A nanobody against a bacterial NifU C-terminal domain protein

The target was a bacterial NIF system FeS cluster assembly NifU C-terminal domain-containing protein, possibly a single domain of it.

Target sequence: MAIARRVEEALSDVRRALVADGYELAVQDLPGGTLRIQIEAGPQACAECLVPKEVMLEILRASLDGLFHVGTLELLYPGDVSQMNGGDHA

Starting nanobody: QVQLQESGGGLVQPGGSLRLSCAASGTTISSRNLGWYRQAPGKERELVASIFRGGITTYAESVEGRFTISRDNVKNTLYLQMNSLKPEDTAMYYCRDLYKMSWGQGTQVTVSS

In silico complex, binder last:
């Protein structure tokens, strides 16, 4: 609860910058301590405005650096696919 | 082709201030996402501040409150104002176009008595 609010506050500037360029940023707190950040392109997204994924990870880690217990950070860019568990029945 | 030139580094005593400049050519900096990195001897390069094309800034916690990133669109120049400098701020400082992966040549900052 306090961690989720702190994460939202820490990411507010990054979210605003992405929204201005036509992207959306979603945050998911996953089981096992993984924080998933998903960036999706909207209809008017500026592709050349989106920094490379490795750079975005650096920005996100710097913005979240003041939060203890930030465990695994998973960043998904537009078009990325989450890892799937093979063997599950539909 | 984007070219970036850092300047303003030097030797300064703890508690002092420096302002780094990054003059850009081949692009208009107001349309770019830019950042300052630093690399201390034996350490990896780390992002210390960024400025998005809309003017939103971000900072590493280690420099927040002491460093300020800004730009002058008329002079086409990115700045890093560094106040309350500490010996651990000693590093080569680089400006960077975050989208194009372009690096400047770097400018040395040494904080020492």
């Amino acid at each position: 609860m306090a961690i989720a609010r702190r994460v939202e506050e820490a990411l507010s500037d990054v979210r605003r910058a992405l929204v201005a360029d036509g992207y959306e940023l979603a945050v998911q707190d996953l089981p096992g301590g993984t924080l998933r950040i998903q960036i999706e392109a909207g209809p008017q997204a500026c592709a050349e405005c989106l920094v490379p994924k490795e750079v975005m990870l650096e920005i996100l880690r710097a913005s979240l650096d003041g939060l203890f217990h930030v465990g695994t950070l998973e960043l998904l860019y537009p078009g990325d696919v989450s890892q799937m568990n093979g063997g599950d029945h539909a | 082709q984007v070219q970036l030139q850092e300047s303003g580094g030097g030797l300064v005593q703890p508690g002092g201030s420096l302002r780094l400049s990054c003059a850009a050519s081949g692009t208009t900096i107001s349309s770019r996402n830019l950042g300052w990195y630093r690399q201390a001897p034996g350490k990896e390069r780390e992002l210390v501040a960024s400025i998005f094309r809309g003017g939103i800034t971000t900072y590493a916690e280690s420099v927040e409150g002491r460093f300020t990133i800004s730009r002058d669109n008329v002079k086409n120049t990115l700045y890093l104002q560094m106040n309350s400098l500490k010996p651990e701020d000693t590093a080569m400082y680089y400006c960077r176009d975050l989208y194009k992966m372009s690096w400047g040549q770097g400018t040395q900052v040494t904080v020492s008595s």

The site combined helical target residues, including D13, A17, D21, V55, E58 and I59, with a loop running through L50, V51 and P52. Numbering is sequential along each chain and follows no antibody scheme. All structures and changes in binding were computed, not measured.

1. T58->D replaced a CDR2 threonine that grazed target D13, V14, I59 and S63. The mutant was predicted to be a far worse binder and was dropped. It had no reliable pose, perhaps because a carboxylate sat poorly beside acidic D13 and two hydrophobic side chains.

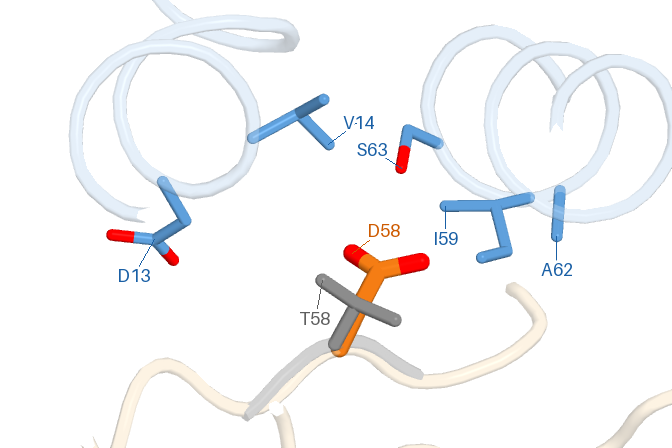
T58->D overlaid on the earlier pose near target D13, V14, I59 and S63, with the old side chain gray, the new one orange and target residues blue. Each close-up shows one of several predicted models, with close polar atoms joined by dashes; the text follows the consensus of the predictions, so the two can differ.

2. R53->M replaced a CDR2 arginine that formed a salt bridge with target D21 and lay against C49. With it, the binder was expected to bind less tightly, so arginine stayed. The pose became uncertain, plausibly because methionine could not pair with D21's charge.

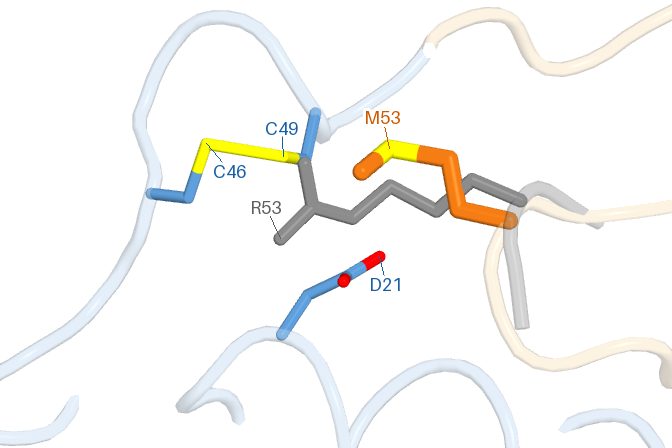
R53->M overlaid on the earlier pose, with target D21, C46 and C49.

3. F52->G and T58->S changed CDR2, where F52 rested on target A17 and I59, and T58 brushed D13, V14, I59 and S63. The pair was a large predicted regression and was discarded. No dependable pose emerged. Losing the ring probably left a hydrophobic gap, though the mutations were not separated.

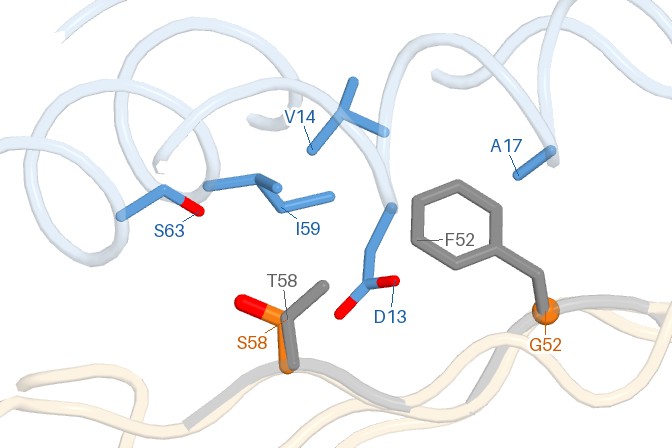
F52->G and T58->S overlaid on the earlier pose, with target D13, V14, A17, I59 and S63.

4. S50->N lengthened a CDR2 residue with no steady target contact. It seemed to help predicted binding, and the mutant became the best design so far. N50 lay against target I59, suggesting that it filled space serine could not reach.

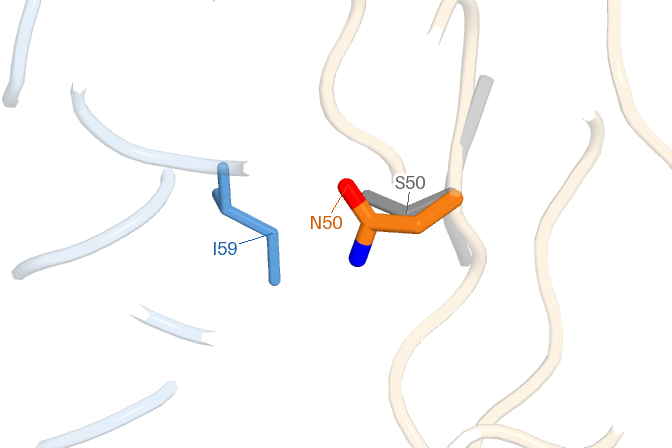
S50->N with target I59.

5. L98->I altered a CDR3 leucine resting on target V55. Predicted affinity was much lower, and leucine stayed. The mutant could not be placed confidently. Isoleucine is similarly hydrophobic but branches nearer the backbone, which may have suited this loop poorly.

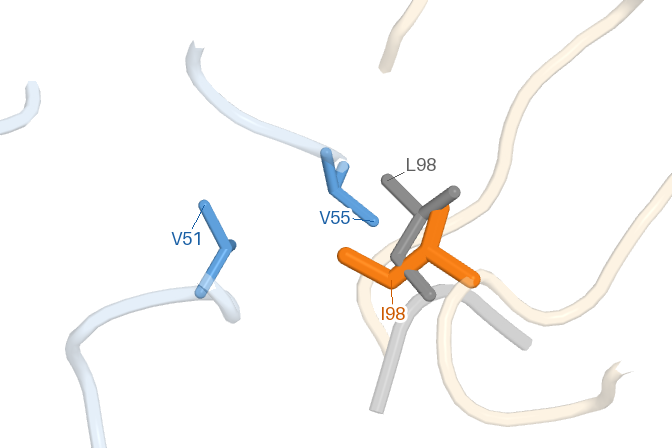
L98->I with target V51 and V55.

6. I56->W and R96->L replaced a CDR2 isoleucine lying against target D13, R16 and A17, and a CDR3 arginine then only grazing V55 and E58. The result was probably a far worse binder by prediction and was dropped. Its pose was unreliable. Tryptophan may have crowded the helix, or removing a positive charge near E58 may have hurt.

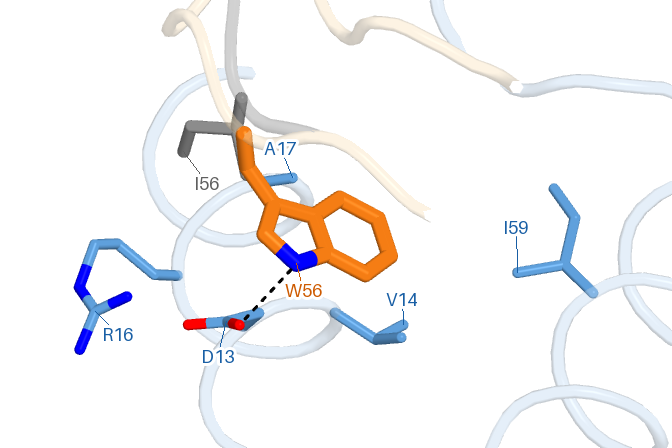
I56->W with target D13, V14, R16, A17 and I59.

7. L98->D put a charge in place of the leucine on target V55. The binder was expected to bind more tightly, and the mutation was carried forward. D98 lay against target P52, binder L47 gained contact with target A62, and binder N33 lost its hydrogen bond to the target's C49 backbone. The interface may have settled differently, but these contacts did not clearly explain the gain.

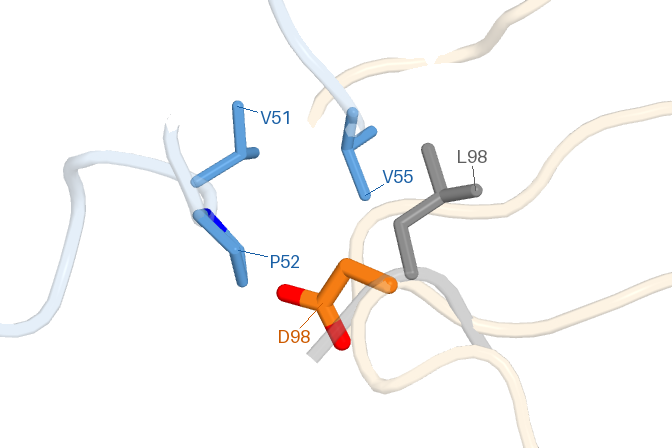
L98->D with target V51, P52 and V55.

8. T57->S removed a methyl group from a CDR2 residue that scarcely reached target D13. The prediction was essentially unchanged from the best design so far, which kept threonine. Serine grazed D13 too, and binder R53 gained a hydrogen bond to the target's E48 backbone. The methyl apparently mattered little.

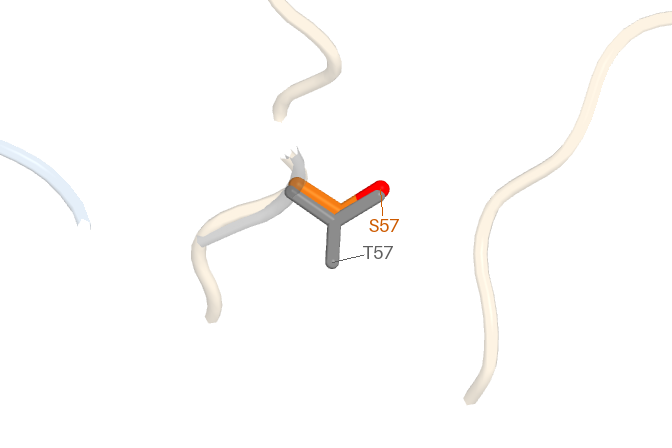
T57->S, with no target residue close enough to draw.

9. T57->H put a ring at the same position, on the fringe of target D13. It seemed to hurt predicted binding greatly and was rejected. Histidine still only brushed D13, while binder M101 gained contact with target V55. The contacts did not account for the loss.

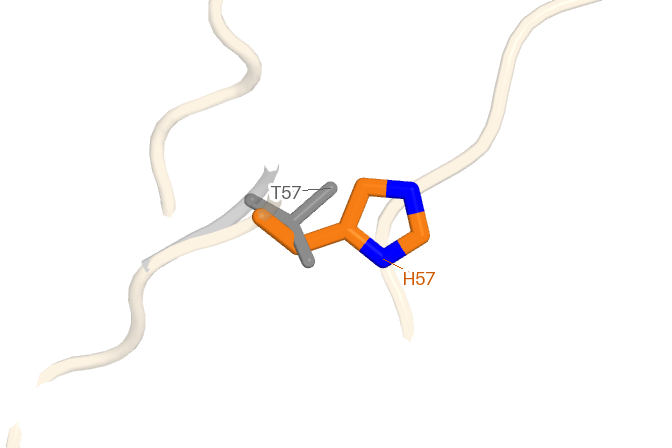
T57->H, with no target residue close enough to draw.

10. F52->L exchanged the ring on target A17 and I59 for a smaller aliphatic side chain. Predicted affinity was much lower, so phenylalanine stayed. No reliable pose was found. This single mutation suggested that the patch needed the ring's size or flat shape as well as its hydrophobicity.

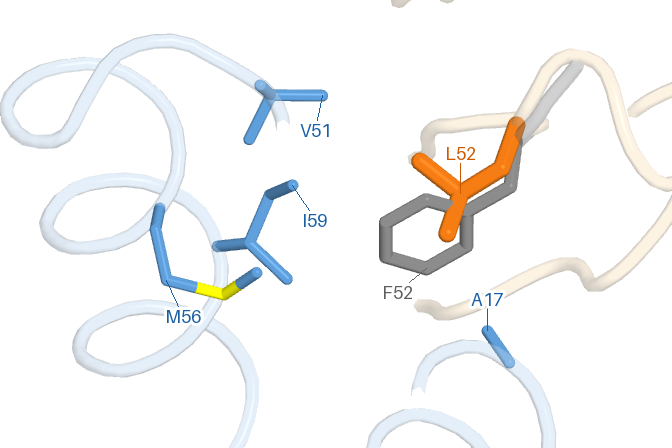
F52->L overlaid on the earlier pose, with target A17, V51, M56 and I59.

11. F52->T and I56->S made two CDR2 residues small and polar, the first having covered target A17 and I59, and the second D13, R16 and A17. The mutant was predicted to be a far worse binder and was discarded. Its placement was uncertain, probably because much nonpolar contact was removed, though neither mutation was tested alone.

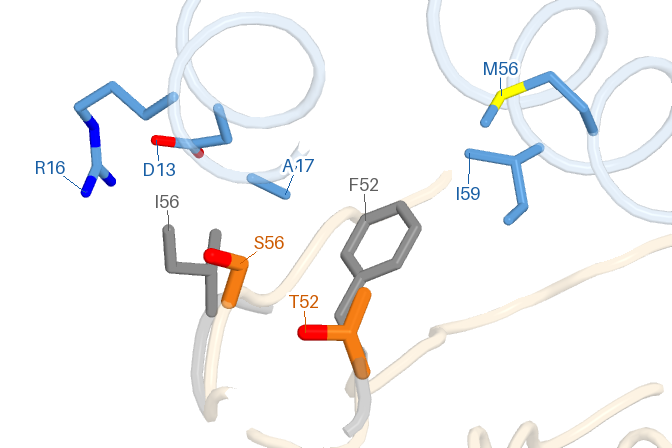
F52->T and I56->S overlaid on the earlier pose, with target D13, R16, A17, M56 and I59.

12. D98->L and Y99->H changed two CDR3 residues that both touched target P52. With them, the binder was expected to bind more tightly, and this became the best design so far. L98 covered target V51 and V55, and H99 lay against P52. Binder N33 regained its hydrogen bond to C49 and R53 its salt bridge to D21, while L47 lost contact with A62. Only H99 distinguished this design from mutant 4, so the smaller ring probably fitted better, at least alongside L98.

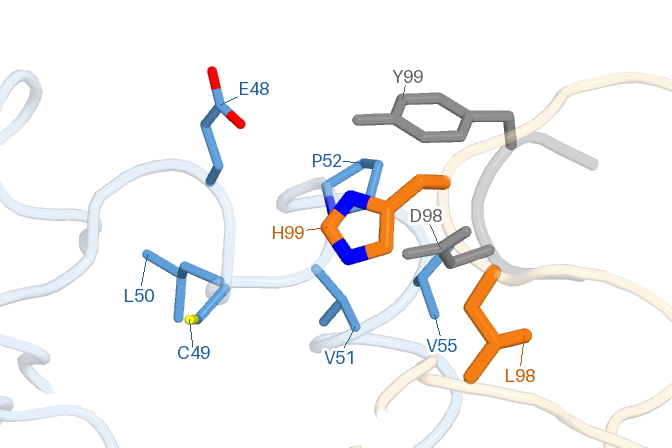
D98->L and Y99->H with target E48, C49, L50, V51, P52 and V55.

13. H99->I replaced the ring on target P52 with a branched aliphatic group. This was a large predicted regression, and histidine stayed. There was no trustworthy pose. Flat rings often stack well against proline, which isoleucine could not imitate.

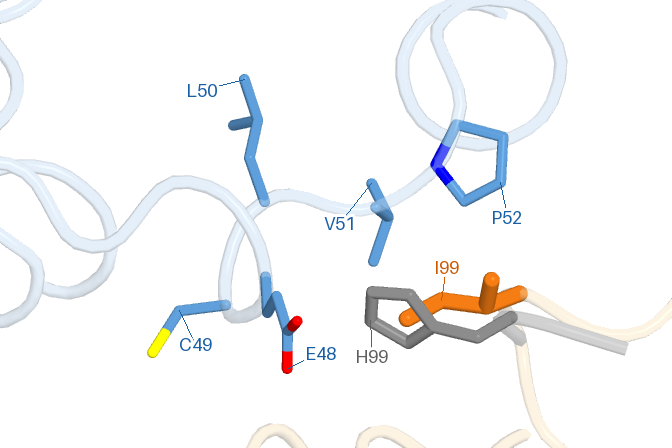
H99->I overlaid on the earlier pose, with target E48, C49, L50, V51 and P52.

14. N33->P and N50->S replaced two asparagines. N33, in CDR1, bonded to the target's C49 backbone and touched V51, while N50 rested on I59. The pair seemed to hurt predicted binding greatly and was dropped. P33 kept V51 but lost the hydrogen bond, and S50 only grazed I59. Binder T58 gained contact with target V14, and H99 traded P52 for a hydrogen bond to the E48 backbone. Undoing S50->N probably contributed, and proline may have strained CDR1. The lost bond alone was a doubtful explanation, since mutant 7 had also lacked it.

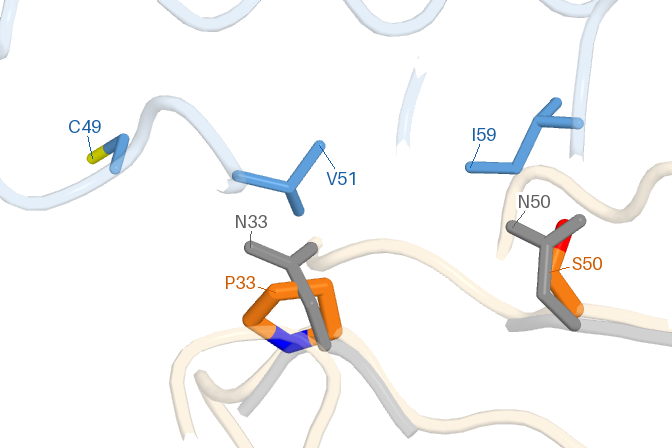
N33->P and N50->S with target C49, V51 and I59.

15. T57->I made the residue skimming target D13 larger and nonpolar. Predicted affinity was lower, and threonine stayed. The contacts did not change and offered no explanation. Taken with serine and histidine, this suggested that the position preferred a small hydroxyl-bearing side chain.

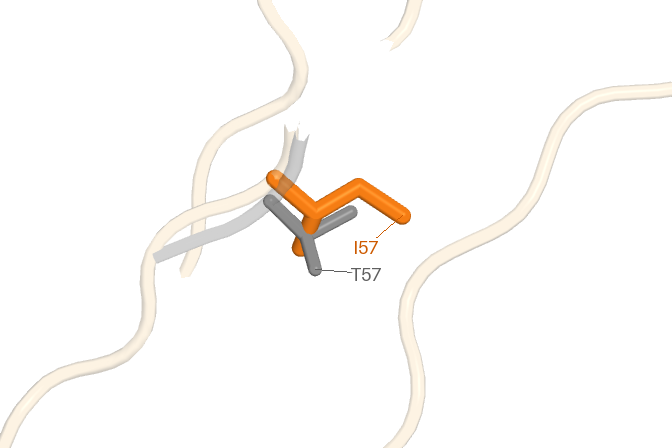
T57->I, with no target residue close enough to draw.

16. G54->S added a side chain to a CDR2 glycine with no steady target contact. It was probably a neutral change by prediction and was not kept. Serine just reached target A17 and A20, apparently too lightly to matter.

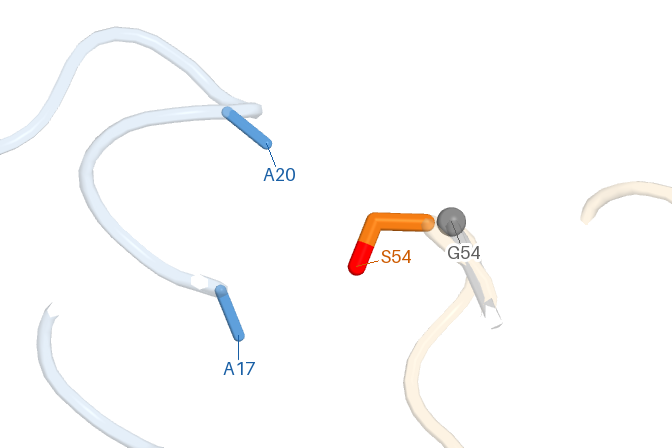
G54->S with target A17 and A20.

17. M101->K introduced a charge at a CDR3 position that by then made no steady target contact. The binder was expected to bind about as tightly, and methionine stayed. Lysine found no lasting partner either, which probably explained the indifference.

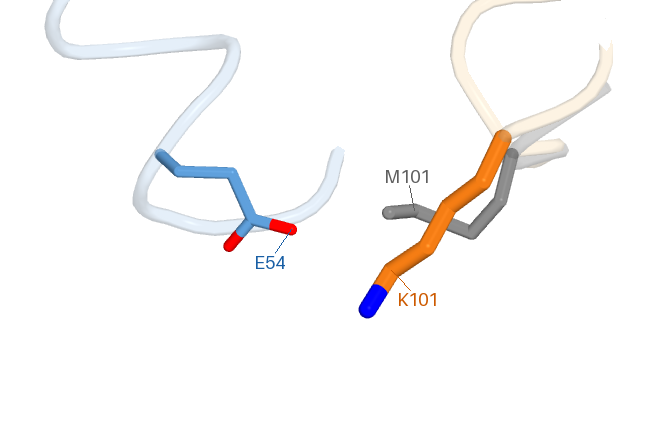
M101->K with target E54.

18. H99->N replaced the ring on target P52 with an amide. It was a predicted regression from the best design so far and was rejected. N99 formed a hydrogen bond to the target's L50 backbone but left P52, an exchange that apparently did not repay the lost ring contact.

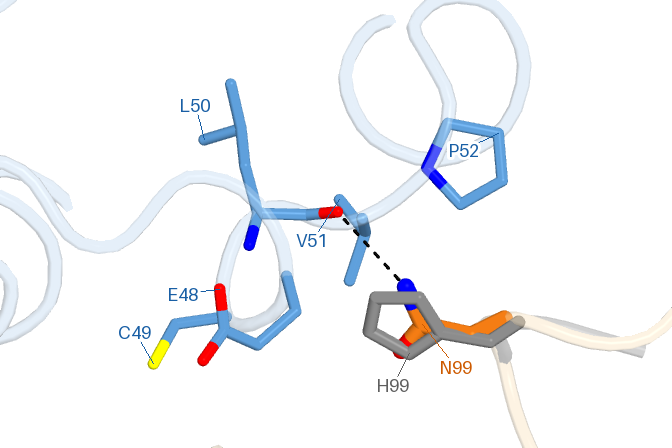
H99->N with target E48, C49, L50, V51 and P52.

The best design overall was mutant 12, which differed from the start by S50->N and Y99->H. It was predicted to bind far better than the starting nanobody, with a confidently modelled interface.

Final sequence: QVQLQESGGGLVQPGGSLRLSCAASGTTISSRNLGWYRQAPGKERELVANIFRGGITTYAESVEGRFTISRDNVKNTLYLQMNSLKPEDTAMYYCRDLHKMSWGQGTQVTVSS

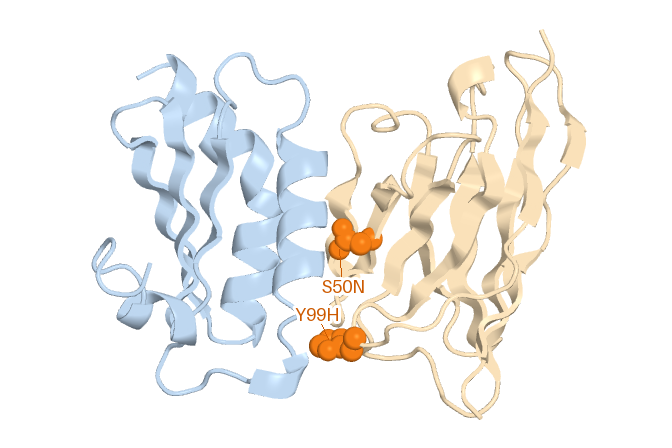
The final complex, with the target pale blue, the binder pale orange and side chains that differ from the start as orange spheres.

Against this target, the predictions favored a CDR2 with an aromatic F52 over target A17 and I59, asparagine at 50 reaching I59, and a positive R53 by target D21. In CDR3 they favored a ring at 99 against target P52, preferably histidine, beside L98 on target V51 and V55, although aspartate at 98 had done better than leucine alongside Y99. Binder I56 on the target helix around R16, and N33 at the C49 backbone, also carried the interface but were changed only in pairs. Framework Y37, L47 and E61, contacting the target stretch from E58 to D65, went untested.

The predictions disfavored shrinking binder F52, replacing R53 with methionine, removing the ring at 99, and placing aspartate at 58, isoleucine at 98 or larger residues at 57. Serine at 54 or 57 and lysine at 101 were tolerated without predicted gain.